User: What surface does this binder cover? The target is a phosphotyrosine protein phosphatase I domain-containing protein from an Actinomycetes bacterium.

Target sequence: MKKVLFVCVGNAGRSQMAQAFYERRGGEARSAGSRPETEVHQAVGEAMEEIGVDIWNRRPKRLEQADVEWADVVVRMRCGDVCPVISGKEYLDWNLTDPAGLCLEEVRELRAVIEQKVAAL

Starting binder: SKKEAYFIFFILMFDIEDKELMKFIYEVTQKMSLEEIEEIEKEVVEKEFEEGKELLIERLKEKQQ

Folding the sequences together gives this model.
Amino acid sequence: MKKVLFVCVGNAGRSQMAQAFYERRGGEARSAGSRPETEVHQAVGEAMEEIGVDIWNRRPKRLEQADVEWADVVVRMRCGDVCPVISGKEYLDWNLTDPAGLCLEEVRELRAVIEQKVAAL
Amino acid sequence: SKKEAYFIFFILMFDIEDKELMKFIYEVTQKMSLEEIEEIEKEVVEKEFEEGKELLIERLKEKQQ
Repeated sequence: MKKVLFVCVGNAGRSQMAQAFYERRGGEARSAGSRPETEVHQAVGEAMEEIGVDIWNRRPKRLEQADVEWADVVVRMRCGDVCPVISGKEYLDWNLTDPAGLCLEEVRELRAVIEQKVAAL
Repeated sequence: SKKEAYFIFFILMFDIEDKELMKFIYEVTQKMSLEEIEEIEKEVVEKEFEEGKELLIERLKEKQQ
């Protein structure tokens, strides 16, 4: 399976969920943020726990250049736009809502979207 | 390539979404040596987010000559 790097701003929601789903499929993944928060979002941790995935011990971390070099696929989890074609690496930009401030029901919907997108990788 | 990995790193690290700015960063970094890019990386990652972003753009404009 390809090595995947998932990136969002805080590394406390979207990218943590995506990493967990890819790893659950036996994939090798990392996640990081441009402005990491201190901990996983409460609603995100709860939504993942509901489906038997424990990410409460995950700690947001800052993106490093070495993470980008390591990856075969880089997934940006922001407003999706067409990005330049980059030789040697696959770059994806998913249009995913930032879970900060979302209620649990909204996070459950985001969780389901992320699971489907990760399954297609 | 390492230059393309640096391009991806810069746009992700600083939340760059503007297509013209992304194109600028790509074009300049492709013309630079890896050593020049590595020096810029070291400078910008030590700064606060907004200051680092501004410094990145400033350094790339200086290299565009």

Expert: It covers a patch of the target that includes nonpolar V7, L63, V68 and I86, along with R35, R62, R76, R78 and E69. The binder's first helix and the following loop make most of the contacts. All structures and binding changes here are computed, not measured.

User: What happens with M to D at position 13 and F to Y at position 49?

Expert: Binder M13 starts against target R62 and L63, and binder F49 against target R35. Predicted affinity decreases. D13 forms a salt bridge with R62 but leaves L63, while Y49 stays on R35. The new charge pair may not repay the lost packing, though either swap could be responsible.

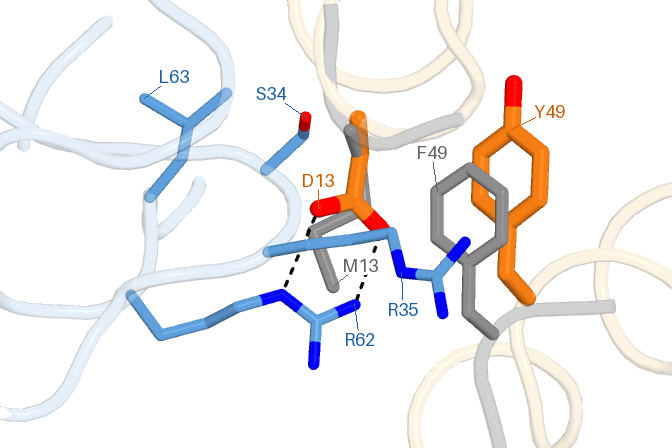
M to D at position 13 and F to Y at position 49 near target R35, R62 and L63, with old side chains gray, new ones orange and target residues blue. Here and below, any dashes link polar atoms that lie close in one sampled model; the discussion ignores those that don't recur across predictions.

User: And K to L at position 2 with F to S at position 49?

Expert: Binder K2 rests on target E69, and F49 on target R35. The predicted effect is strongly negative. L2 still meets E69 but lacks a complementary charge, and little S49 hardly reaches R35. Both losses may matter.

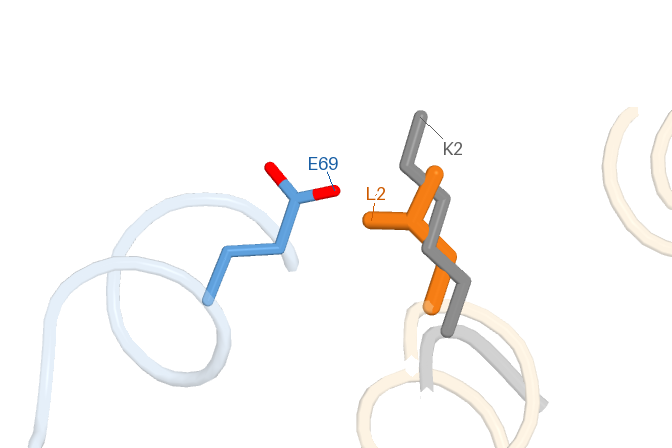
K to L at position 2, beside target E69.

User: What about A to V at position 5 and L to M at position 12?

Expert: Binder A5 only grazes target Q65, V68, E69 and K89, while L12 nestles against target V7, L63 and R76. Predicted affinity is essentially unchanged, so the starting design stays. V5 packs against Q65, V68 and E69, and M12 trades R76 for V74. Flexible methionine seems a workable substitute for leucine.

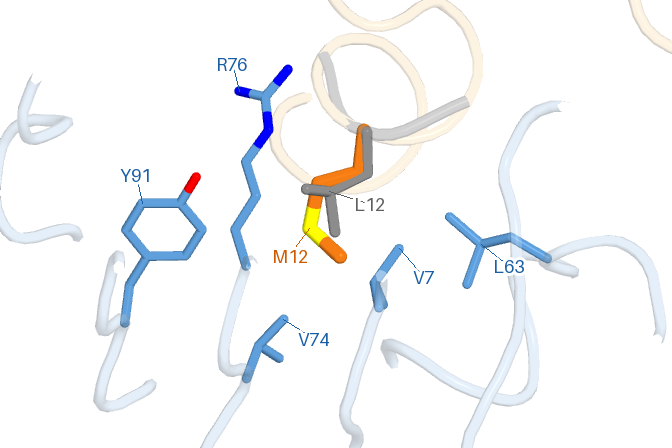
L to M at position 12, among target V7, L63, V74 and R76.

User: How about K to H at position 2 and D to N at position 15?

Expert: Binder K2 lies against target E69, while D15 hydrogen bonds to target S34 and pairs with R78. Predicted affinity decreases sharply. The variant has no reliable placement, so its contacts are unknown. Losing charges that complement the target is a plausible cause.

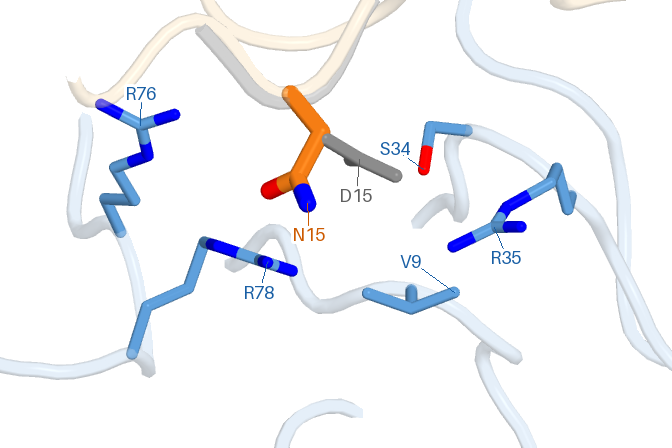
D to N at position 15, overlaid on the starting pose near target S34, R35 and R78.

User: Suppose we make L to W at position 12 and I to W at position 16?

Expert: Binder L12 contacts target V7, L63 and R76, and I16 makes a backbone hydrogen bond to R76. A large decrease in predicted affinity follows. W12 reaches V74, V75 and Y91 but leaves L63, and W16 loses the hydrogen bond. Binder F9 also comes off target V68, suggesting that the bulky rings disturb the fit.

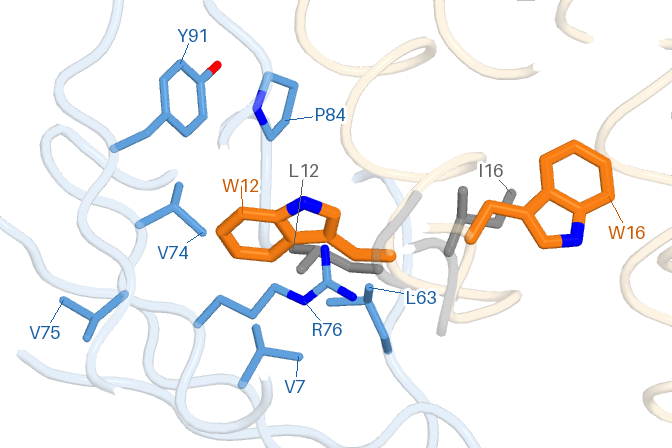
L to W at position 12 and I to W at position 16, near target V7, L63, R76 and Y91.

User: What do K to E at position 2 and E to I at position 4 do?

Expert: Binder K2 touches target E69, while E4 touches target I86 and hydrogen bonds to the S87 backbone. Their predicted effect is heavily negative, and no dependable pose emerges. E2 might repel E69, and isoleucine's side chain cannot hydrogen bond, but these explanations remain guesses.

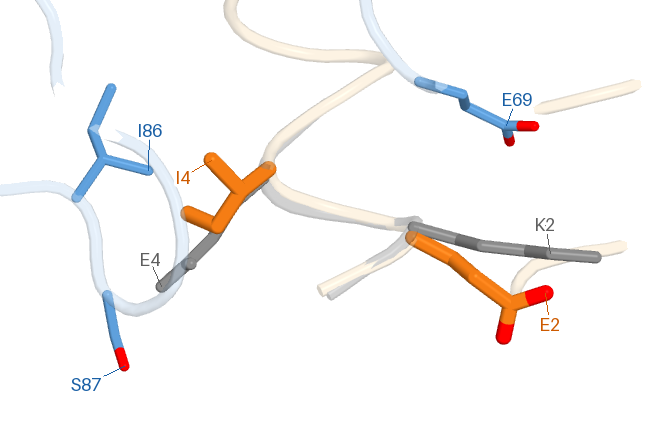
K to E at position 2 and E to I at position 4, overlaid on the starting pose near target E69, I86 and S87.

User: And A to S at position 5 with E to V at position 17?

Expert: Binder A5 sits loosely by target Q65, V68, E69 and K89, and E17 forms a salt bridge with target R78. Predicted affinity increases, making this the best design so far, and both swaps carry forward. S5 contacts E69 and V17 lies against R78. Binder E4 gains a hydrogen bond to the target G88 backbone, and binder M22 meets target C83. The gain may come from this resettling, and neither swap can be credited alone.

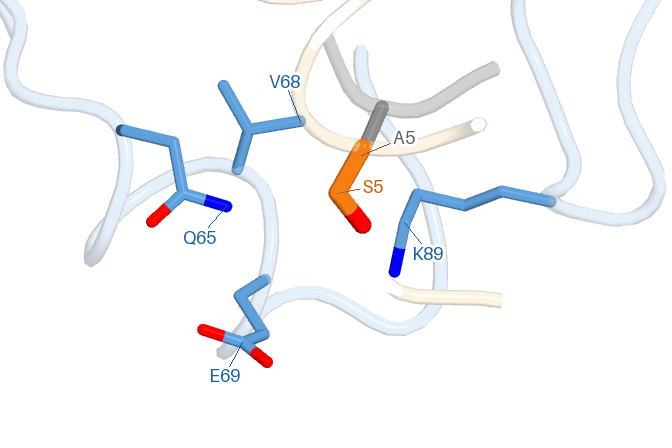
A to S at position 5, near target Q65, V68, E69 and K89.

User: What about D to F at position 15 and I to L at position 16?

Expert: Binder D15 now bonds with target S34 and R35, and I16 holds target R76 through a backbone hydrogen bond. Predicted affinity decreases greatly. L16 keeps that bond, while F15 packs against C8, V9, S34 and R78 without the polar links. A ring probably cannot replace an acid among these arginines.

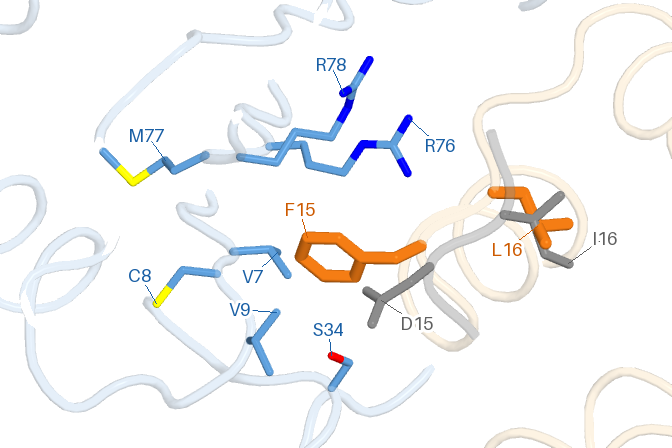
D to F at position 15 and I to L at position 16, near target V9, S34, R76 and R78.

User: How do S to I at position 5 and K to Q at position 47 fare?

Expert: Binder S5 touches target E69, and K47 just brushes target R62. The predicted effect is negative. I5 spreads across Q65, V68, E69 and K89, while Q47 makes no lasting contact. Binder K2 loses target E69 and binder E4 loses its bond to target G88, so isoleucine may crowd the helix.

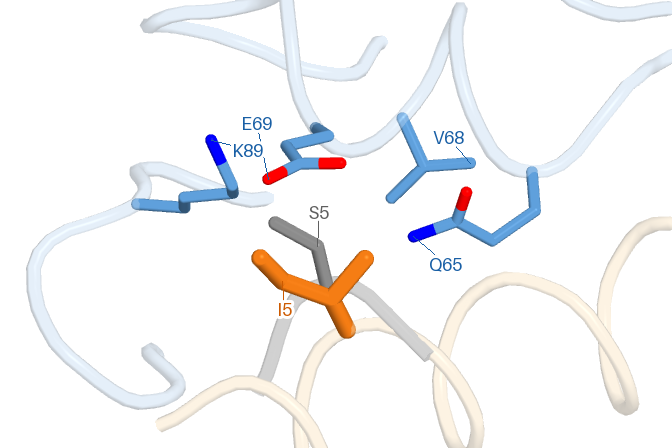
S to I at position 5, near target Q65, V68, E69 and K89.

User: And I to Q at position 8 with D to N at position 15?

Expert: Binder I8 packs against target V68, S87 and K89, and D15 bonds with target S34 and R35. Predicted affinity decreases steeply, and the binder cannot be placed with confidence. Putting a polar group against valine and removing the acid could each be costly.

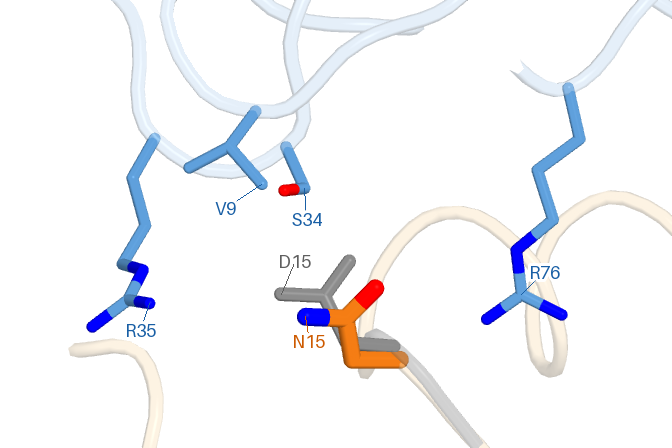
D to N at position 15, overlaid on the earlier pose near target S34, R35 and R76.

User: What happens with I to Y at position 11 and M to I at position 13?

Expert: Binder I11 skims target R76, and M13 leans on target R62. The predicted effect is about neutral, so neither swap is kept. Y11 packs against R76 and Y91 and hydrogen bonds to Y91, while I13 retains R62. Losses elsewhere, including binder M22 leaving target C83, may offset the additions.

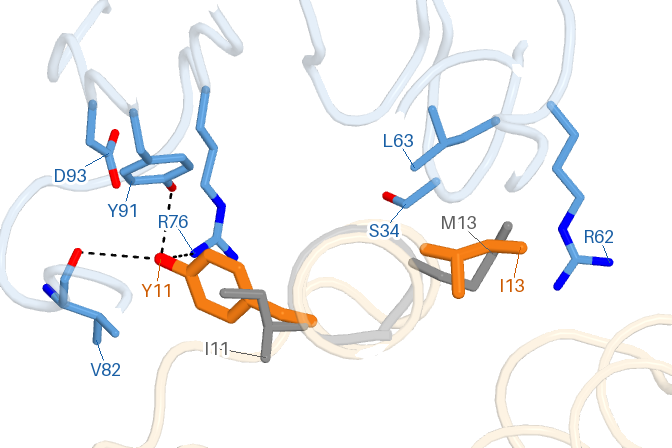
I to Y at position 11 and M to I at position 13, near target R62, R76 and Y91.

User: How about D to S at position 15 and V to Q at position 45?

Expert: Binder D15 engages target S34 and R35, and V45 makes a backbone hydrogen bond to target R62. There is a large decrease in predicted affinity. The binder shifts, with S15 hydrogen bonding to R78 and Q45 scarcely reaching R62. This again suggests that the acid matters, although the lost backbone bond may contribute.

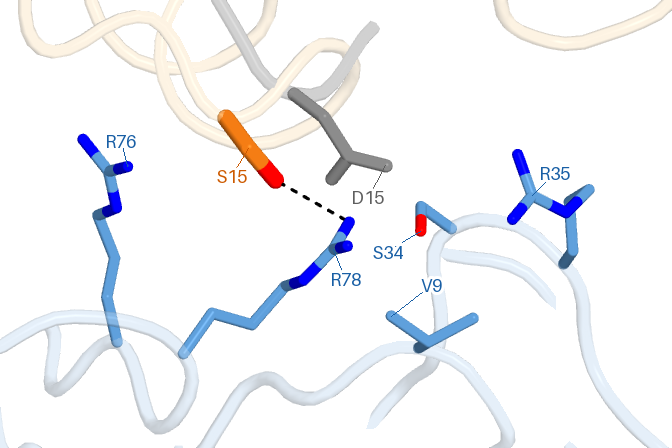
D to S at position 15, near target S34, R35 and R78.

User: And F to M at position 9 with K to N at position 47?

Expert: Binder F9 spans target L63, E64, Q65 and V68, whereas K47 has only glancing contact with target R62. The predicted effect is strongly negative. M9 loses V68, and N47 remains peripheral. The ring's broad coverage is the likelier loss.

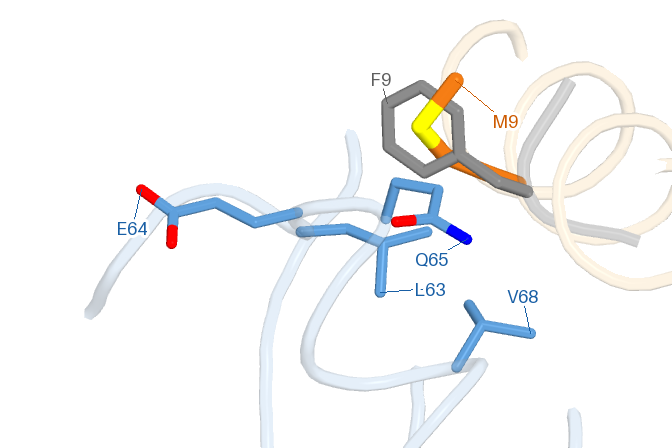
F to M at position 9, near target L63, E64, Q65 and V68.

User: What about Y to R at position 26 and F to H at position 49?

Expert: Binder Y26 hardly meets target I86, and F49 rests on target R35. Predicted affinity increases, and the variant becomes the best design so far with both swaps. R26 hydrogen bonds to the I86 backbone, while H49 keeps a ring against R35. Arginine's long reach may supply a useful anchor, but the swaps are not tested separately.

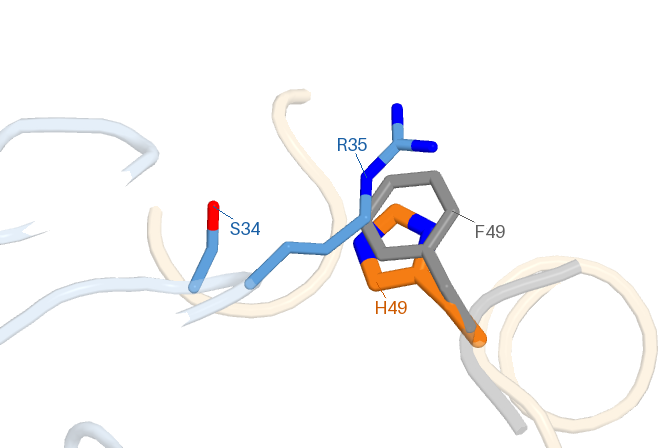
F to H at position 49, near target S34 and R35.

User: Suppose we make F to V at position 9 and L to V at position 12?

Expert: Binder F9 covers target L63, E64, Q65 and V68, and L12 meets target V7, L63 and R76. Predicted affinity decreases substantially. V9 retains only Q65, while V12 keeps its partners and adds Y91. Binder M13 and V45 both lose target R62. Valine is probably too short, especially at position 9.

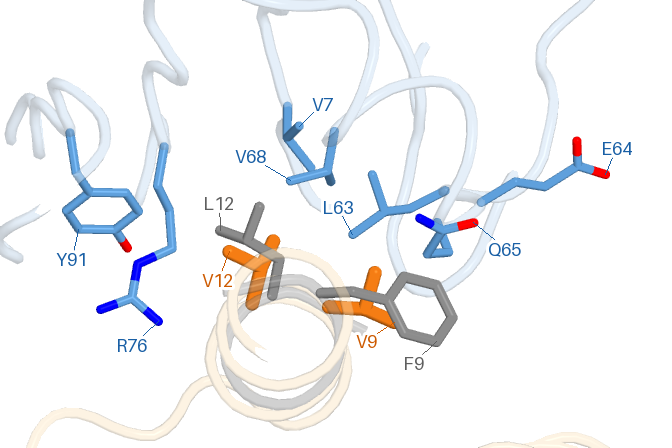
F to V at position 9 and L to V at position 12, near target V7, L63, Q65 and V68.

User: And L to F at position 12 with E to Y at position 41?

Expert: Binder L12 sits against target V7, L63 and R76, and E41 is barely in reach of target Q65. The predicted effect is negative. Y41 packs against Q65 and hydrogen bonds to its backbone. F12 gains V74 and Y91 but leaves L63, as tryptophan does, hinting that rings fit poorly here.

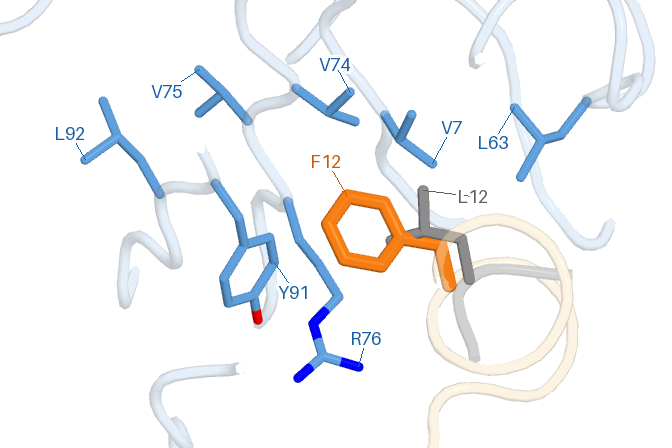
L to F at position 12, among target V7, L63, V74, R76 and Y91.

User: Which design comes out best overall?

Expert: The one carrying A to S at position 5, E to V at position 17, Y to R at position 26 and F to H at position 49. Its predicted affinity is far above the starting design's, and its modelled interface is confident.

Final binder: SKKESYFIFFILMFDIVDKELMKFIREVTQKMSLEEIEEIEKEVVEKEHEEGKELLIERLKEKQQ

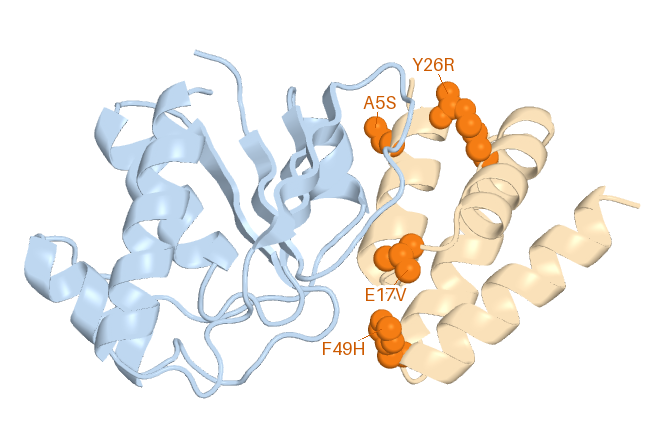
The whole final complex, with the target pale blue, the binder pale orange and changed side chains as orange spheres.

User: What does this target want from a binder?

Expert: The predictions favor a nonpolar helix face, with binder I8 against target V68, the F9 ring across target L63 to V68, and a medium aliphatic side chain at position 12 against target V7 and L63. Around that core, they favor binder K2 by target E69 and an acid at position 15, which pairs with target R78 in the final design.

The best design also has small S5, V17 on target R78, R26 bonding to the target I86 backbone, and a compact H49 ring on target R35. Backbone hydrogen bonds link binder positions 16 and 45 to target R76 and R62.

The predictions argue against removing the charges at binder positions 2 and 15, shrinking position 9, putting rings at position 12 or crowding position 5. Because the swaps come in pairs, each single-position preference remains an inference.